The target is a DUF6455 domain-containing protein from Paracoccaceae.

Target sequence: MTCHPPKPLGDATTHYWLVQDMARAAGVDLAAEVESGNLTTENWSNMVQRCRGCAWERDGGCSRWMAAQETDDPIDVPSLCENVETFAKLRMPAAE

Starting minibinder: MDEVIVALGREAREEAIKALRFFLQVLQKILKRDEEEQDEEDREKREKLVEALKKLKKILEEKVSEEG

Co-folded model of the target and the binder:
Amino acid sequence: MTCHPPKPLGDATTHYWLVQDMARAAGVDLAAEVESGNLTTENWSNMVQRCRGCAWERDGGCSRWMAAQETDDPIDVPSLCENVETFAKLRMPAAE
Amino acid sequence: MDEVIVALGREAREEAIKALRFFLQVLQKILKRDEEEQDEEDREKREKLVEALKKLKKILEEKVSEEG
């Protein structure tokens, strides 16, 4: 028996942690960005909502990619991530 | 050493409280939207809201970039 309708948004708590994990992978501290004025908590919740609707993670792709990361060194966020543009903006000093 | 440990503990606790505060603020906004509708229409509204927020964010980002 298979259910094939589009699923509703993913679990909010699970995707909150996915967003945090992706931020860590990108070298972004979301809390610090909020304190610096580069991010609002509303924007942060929108990042989580985008992640909850991400087709890549619907099949666990983001989670598997994240688990495969072996280092805490900042890396480029994959374009499959719904938040790739946001992380790119927040990561500004990647040349360092 | 005890002063260093206390300082590190206080700083770490302040960071944890800050992280928890943000976690709750962010999660509460999300859960509140989840509770606004309880059926298929609610699911579609959440998807439309996410899309609308993405579009608004893009508009705001473009306006900030162009207006300074």

Every structure and binding effect described here is computed, not measured.

## Variant 1

Does E3A+K18R+F22L favour binding or disfavour it? Neither, the prediction suggests. The binder finds no reliable position on the target with or without these first-helix substitutions, so the start remains the running best.

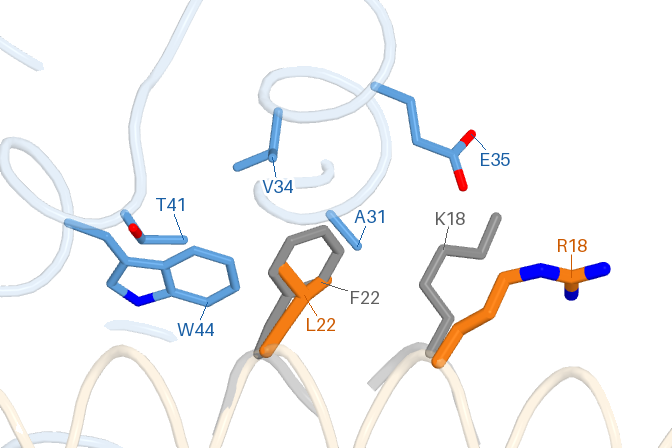
F22L and K18R, with old side chains gray, new ones orange and target residues, including Val34, Glu35 and Thr41, blue. In every panel, a dashed line is a polar contact in that particular model; a bond that most other predictions lack is treated as absent in the text.

## Variant 2

In which direction does R33Y+D34L+K57E push predicted binding? Downward. Two charged side chains become largely nonpolar and another reverses charge, but with no trustworthy placement, contacts cannot explain the drop.

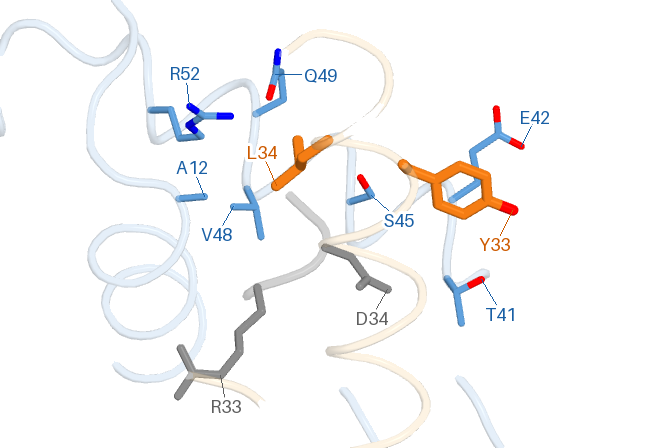
R33Y and D34L near target Ser45, Gln49 and Arg52, with the old binder laid onto the new pose.

## Variant 3

Would you expect L27N+R43F+E61Q to improve binding or spoil it? It is predicted to do neither. Placement stays uncertain, and we keep the start.

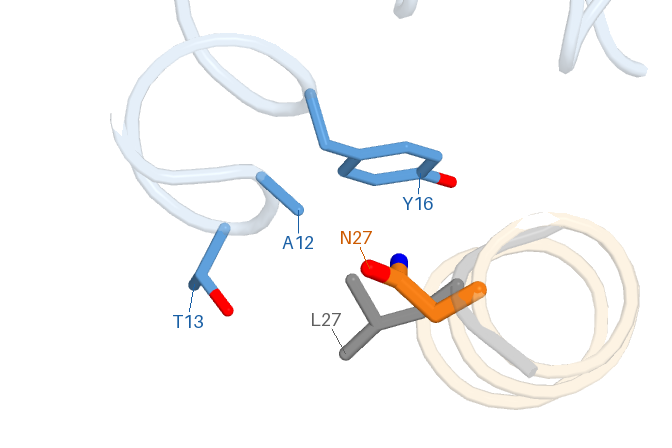
L27N with target Ala12, Thr13 and Tyr16.

## Variant 4

What is F23E+D34N+E44R likely to do to binding? Enhance it, by prediction, making this the running best.

A credible complex now appears. In the binder's first helix, Glu23 lies against target Tyr16 and Trp44 and hydrogen-bonds to the tyrosine, while Asn34 grazes target Gln49 and Arg52. Binder Arg44, in the second helix, makes no lasting contact. Replacing phenylalanine with a polar group may help define one orientation, but no substitution is tested alone.

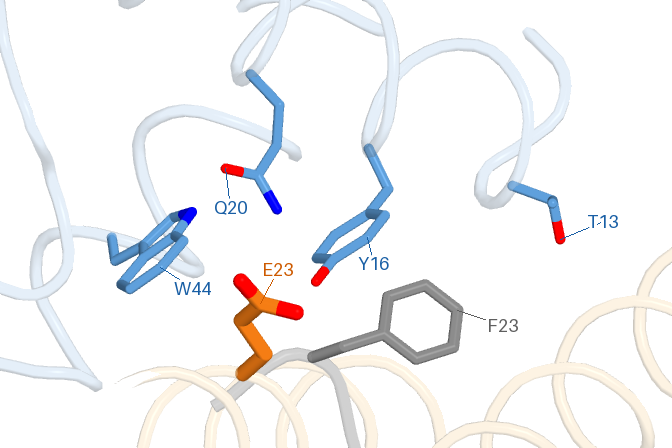
F23E with target Tyr16, Gln20 and Trp44.

## Variant 5

Does V26I+E37Y+L49I do anything to binding at all? Yes, it weakens predicted binding, and the placement becomes unreliable.

In the running best, binder Val26 nestles among target Tyr16, Thr41, Trp44 and Ser45. The binder's loop residue Glu37 forms a salt bridge with target Arg52, and its Leu49 rests on target Tyr16 and Trp17. Reshaping both hydrophobic side chains while removing that charge may disturb too much at once.

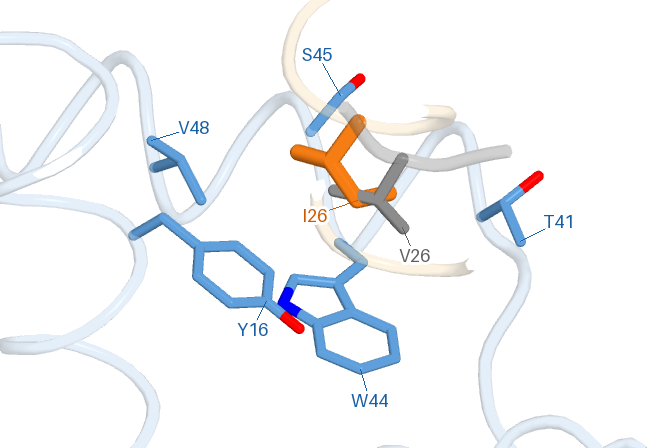
V26I among target Tyr16, Thr41, Trp44 and Ser45.

## Variant 6

Is Q25M+E37S+L49K favourable for binding or unfavourable? Strongly unfavourable in the model, which again cannot place the binder.

Methionine cannot reproduce binder Gln25's hydrogen bond to target Thr41, serine cannot form the salt bridge, and lysine brings a charge where leucine meets aromatic rings. Any of these could contribute.

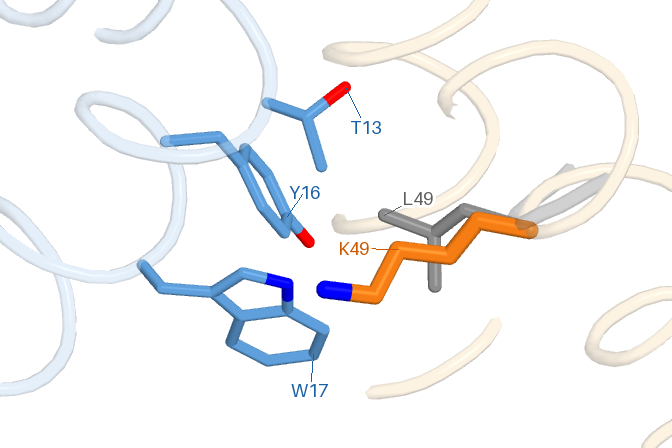
L49K near target Tyr16 and Trp17, with the variant laid onto the earlier pose.

## Variant 7

Which way does D42N+K45N+L49Y move predicted binding? Down, with no dependable pose.

All three sit in the second helix. Beforehand, binder Asp42 touches the like-charged target Asp11 and hydrogen-bonds to the backbone of target Ala12, while binder Lys45 brushes target Asp11 and Thr13. Losing lysine's complementary charge, or crowding position 49 with tyrosine, may outweigh any relief from repulsion.

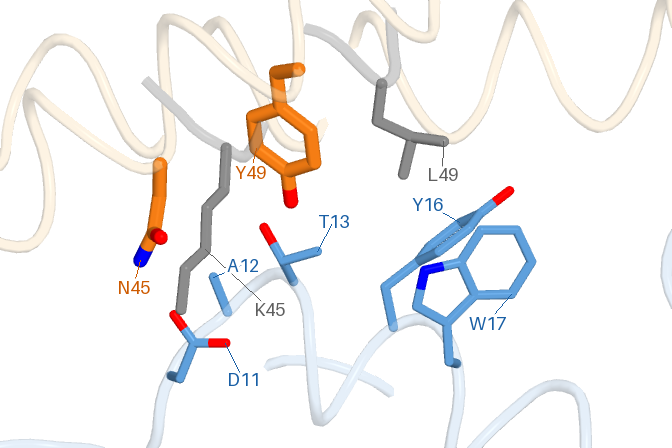
L49Y and K45N near target Asp11, Thr13 and Trp17, with the variant laid onto the earlier pose.

## Variant 8

Does K29N+R33M+R46L tend to improve binding or spoil it? It improves predicted binding and becomes the running best.

Binder Lys29 lay along target Thr41, Glu42 and Ser45; the shorter Asn29 hydrogen-bonds to that serine. Binder Met33 gives up arginine's hydrogen bonds to target Ser45 and Asn46, and rests against target Ser45 and Gln49. Binder Leu46 keeps the contact with target Ala12 and adds a backbone hydrogen bond with target Thr13. Binder Glu23 loses its bond to target Tyr16. Compact, neutral side chains may fit this surface better than long cations, though the credit is shared.

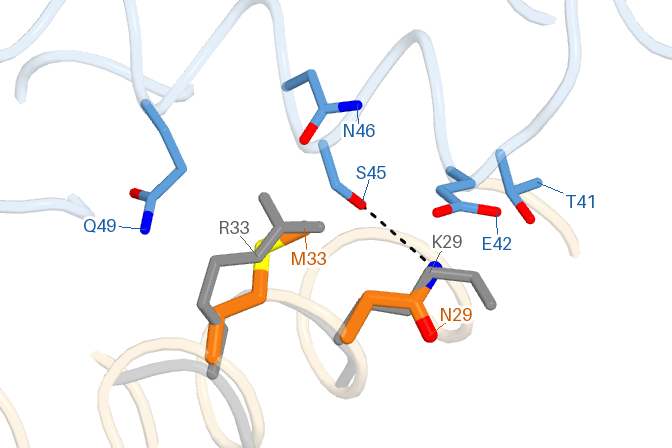
R33M and K29N with target Ser45, Asn46 and Gln49.

## Variant 9

What should K18R+A19D+L20Q do to binding? Diminish it, the model says.

Binder Arg18 preserves lysine's salt bridge with target Glu35, and position 20 stays off the interface. Binder Asp19 presses on target Ala31, which alanine only skimmed, and binder Leu46 loses its backbone hydrogen bond. A carboxylate against a methyl group is a plausible cost.

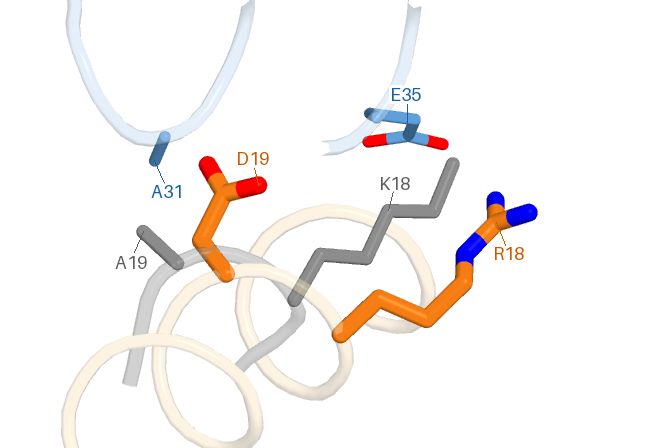
K18R and A19D with target Ala31 and Glu35.

## Variant 10

Does E23M+E37T+L49D affect binding at all? Not really; it is predicted to be neutral, and the running best stands.

Binder Met23 trades target Trp44 for Tyr16 and Trp17, and binder Thr37 gives up the salt bridge. Binder Asp49 leaves those two aromatic rings to hydrogen-bond with target Thr13, close to the like charge of target Asp11. Methionine may compensate by covering the rings that leucine vacates.

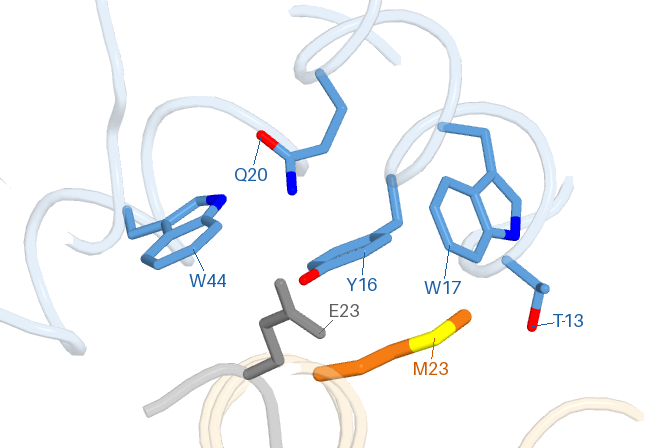
E23M with target Tyr16, Trp17 and Trp44.

## Variant 11

Does M1S+G9S+K18R favour binding or disfavour it? The prediction favours it, and this becomes the running best.

Neither new serine holds on to the target. Binder Arg18 only grazes target Glu35, where lysine made a salt bridge, and binder Met33 leaves target Ser45. These contacts do not explain the gain. Replacing glycine might steady the first helix, but that is conjecture.

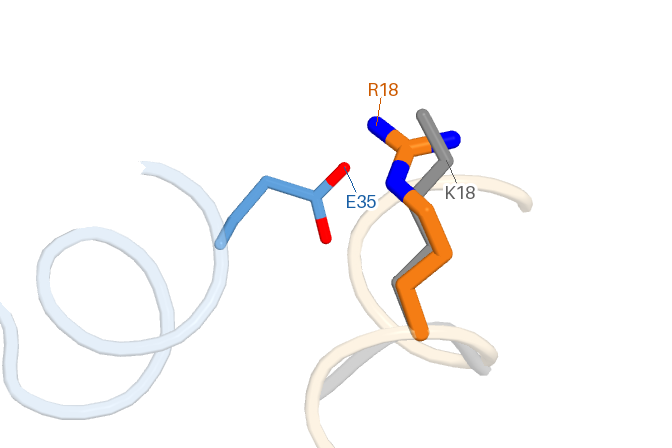
K18R beside target Glu35.

## Variant 12

In which direction does V26Y+D42R+L49I push predicted binding? Sharply downward, leaving no credible placement.

Binder Val26 is closely surrounded and makes a backbone hydrogen bond with target Ser45, so tyrosine may simply be too large. Arginine at binder position 42 might seem a good partner for target Asp11, yet it does not rescue this combination, which also reshapes binder Leu49.

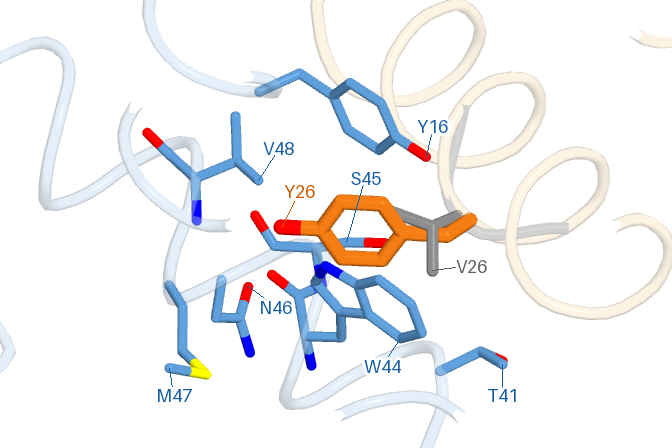
V26Y among target Tyr16, Trp44 and Ser45, with the variant laid onto the earlier pose.

## Variant 13

Would E35A+E41A+L49D improve binding or spoil it? Apparently neither, by computation, so the running best is unchanged.

The replaced binder glutamates have no stable target partners, and nor do the alanines. Binder Asp49 again swaps aromatic packing for a hydrogen bond to target Thr13, while binder Glu23 reaches target Tyr16 and hydrogen-bonds to Trp17. Position 49 seems able to turn polar when another residue covers those rings.

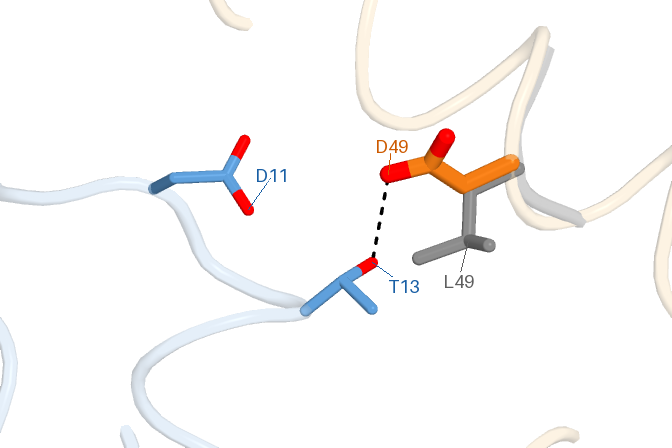
L49D near target Asp11 and Thr13, with the old binder laid onto the new pose.

## Variant 14

What is R18H+E37A+D42S likely to do to binding? Reduce it, according to the prediction.

Binder His18 is as peripheral as arginine. Binder Ala37 abandons target Arg52, binder Ser42 only skims target Asp11 and Ala12, and binder Val26 loses its backbone hydrogen bond. These lost contacts may cost more than removing the repulsion saves.

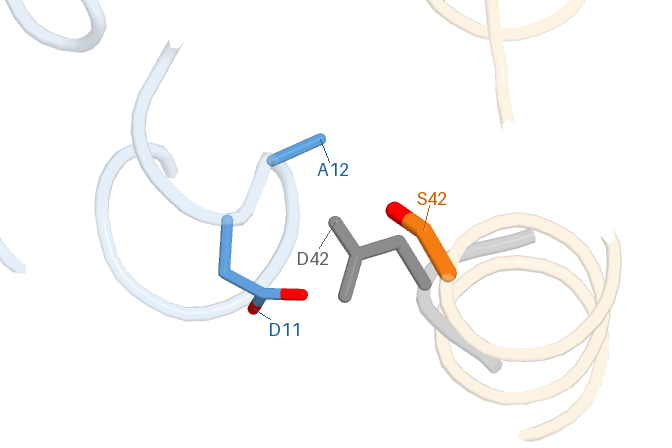
D42S with target Asp11 and Ala12.

## Variant 15

Does E23D+Q25L+N34G do anything to binding? Yes, it greatly weakens predicted binding.

Binder Asp23 keeps target Trp44 and gains hydrogen bonds to target Tyr16 and Gln20, while binder Leu25 still touches target Thr41. However, glycine erases the hydrogen bonds that binder Asn34 makes in the running best to target Gln49 and Arg52, and may loosen the helix end. Binder Val26 also parts from target Tyr16.

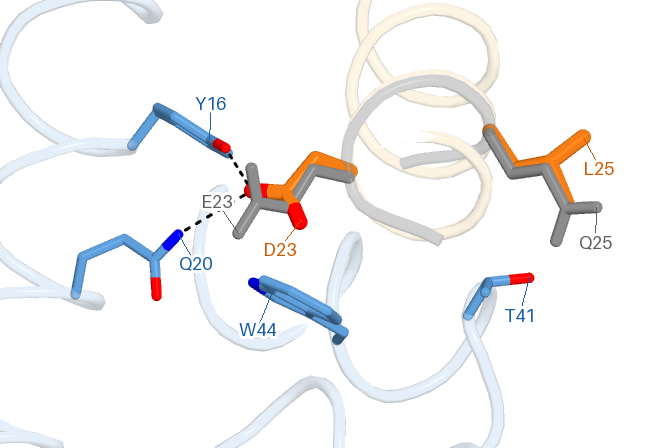
E23D and Q25L with target Tyr16, Gln20, Thr41 and Trp44.

## Variant 16

Is V26I+L49F+L53N favourable or unfavourable? Unfavourable for predicted binding, and the binder shifts.

Binder Ile26 retains valine's neighbours but loses the backbone hydrogen bond. Binder Phe49 meets target Thr13 instead of the aromatic pair, and binder Asn53 drops leucine's light touch on target Tyr16. Extra bulk may be displacing the helices.

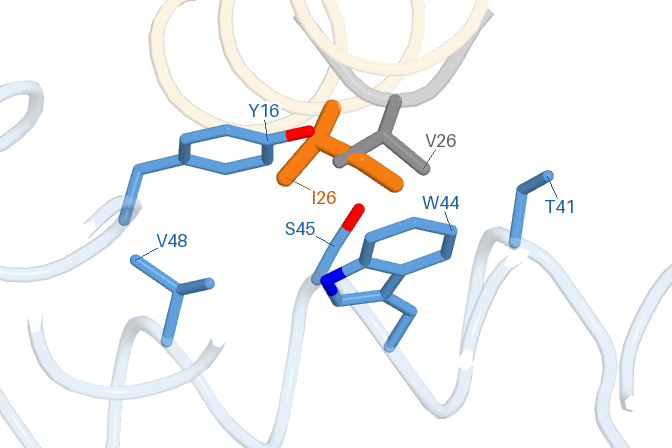
V26I with target Tyr16, Thr41, Trp44 and Ser45.

## Variant 17

Which way does A19W+L46F+L53M move predicted binding? Downward.

Binder Trp19 leans on target Ala31, Phe46 preserves leucine's contacts, and Met53 settles against target Tyr16 and Trp17. Binder Asp39 and Asp42 even gain salt bridges to target Lys7, although binder Phe22 leaves target Thr41. The contacts do not readily explain the decline: a larger interface need not fit better.

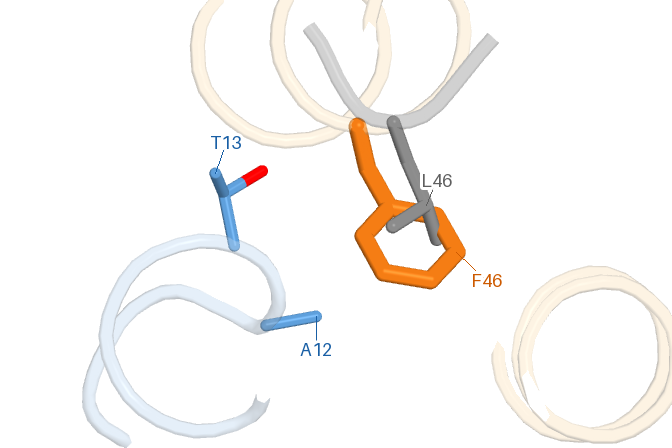
L46F with target Ala12 and Thr13.

## Variant 18

Does R18I+E23H+D42T tend to improve binding or spoil it? It spoils it, in the model.

Binder Ile18 remains marginal, and binder His23 adds hydrogen bonds to target Tyr16 and Gln20. Binder Thr42 moves from target Asp11 to Ala12, while binder Leu46 loses its backbone hydrogen bond. Disturbed seating of the second helix may be responsible.

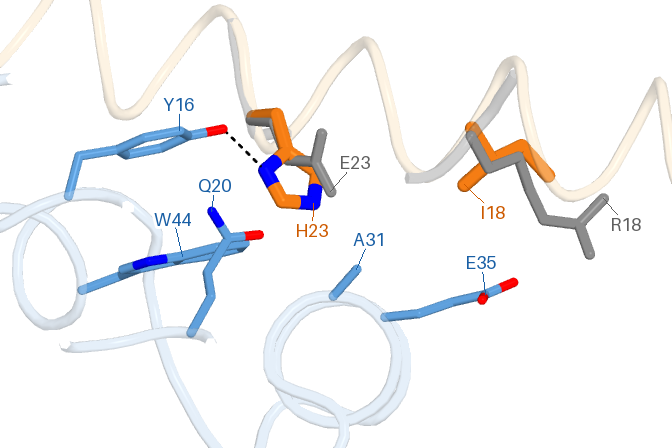
E23H and R18I with target Tyr16, Gln20, Glu35 and Trp44.

## Variant 19

What should V26F+L27W+N34A do to binding? Diminish it, by prediction.

Binder Phe26 reaches target Val48 but loses Thr41 and the backbone hydrogen bond. Binder Trp27 extends beyond target Tyr16 to Ala12 and Thr13. Binder Ala34 cannot hydrogen-bond to target Gln49 or Arg52, and binder Glu37's salt bridge disappears too. The added aromatic surface apparently fails to repay these polar losses.

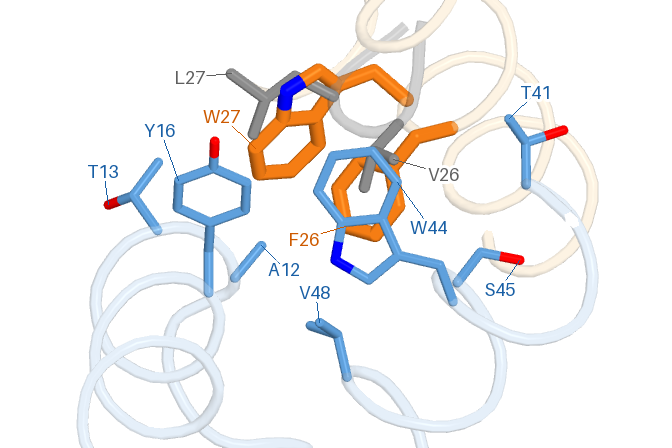
V26F and L27W with target Thr13, Tyr16, Trp44 and Val48.

## The resulting design

The overall best is variant 11, which carries the substitutions of variants 4 and 8 forward. It is predicted to bind far better than the start, with a confidently modelled interface.

Final sequence: SDEVIVALSREAREEAIRALRFELQVLQNILKMNEEEQDEEDRRKLEKLVEALKKLKKILEEKVSEEG

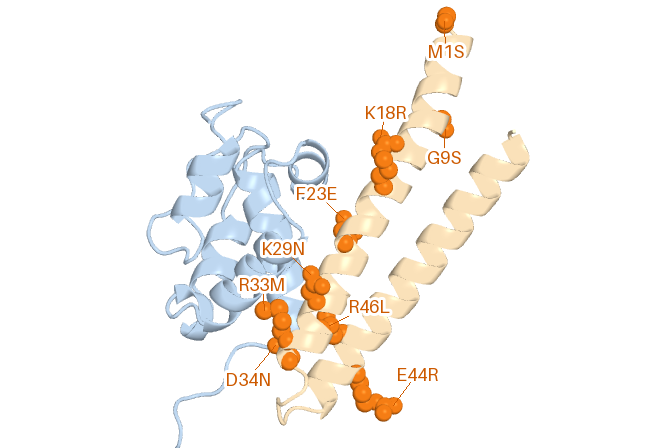
The final complex, with the target pale blue, the binder pale orange and side chains that differ from the start as orange spheres.

So what does this target want? The predictions favour a hydrophobic first-helix face with small Val26 at its centre, among target Tyr16, Thr41, Trp44 and Ser45, flanked by binder Phe22, Leu27, Ile30 and Met33. Around it they favour polar partners: binder Glu23 against target Trp44, Gln25 against target Thr41, Asn29 bonded to target Ser45, and Asn34 to target Gln49 and Arg52. Binder Glu37 also pairs with that arginine, though one variant loses it without penalty.

On the second helix, they favour Leu46 against target Ala12 and Thr13, Lys45 paired with target Asp11, and Leu49 on target Tyr16 and Trp17, with aspartate tolerated at 49 when position 23 covers those rings. Binder Asp42 is worth keeping despite its like-charged neighbour, since every variant replacing it fares worse.

The predictions argue against enlarging binder position 26, stripping the amide from 34, or putting isoleucine, lysine or an aromatic residue at 49. Because substitutions always come in groups, each of these preferences remains an inference.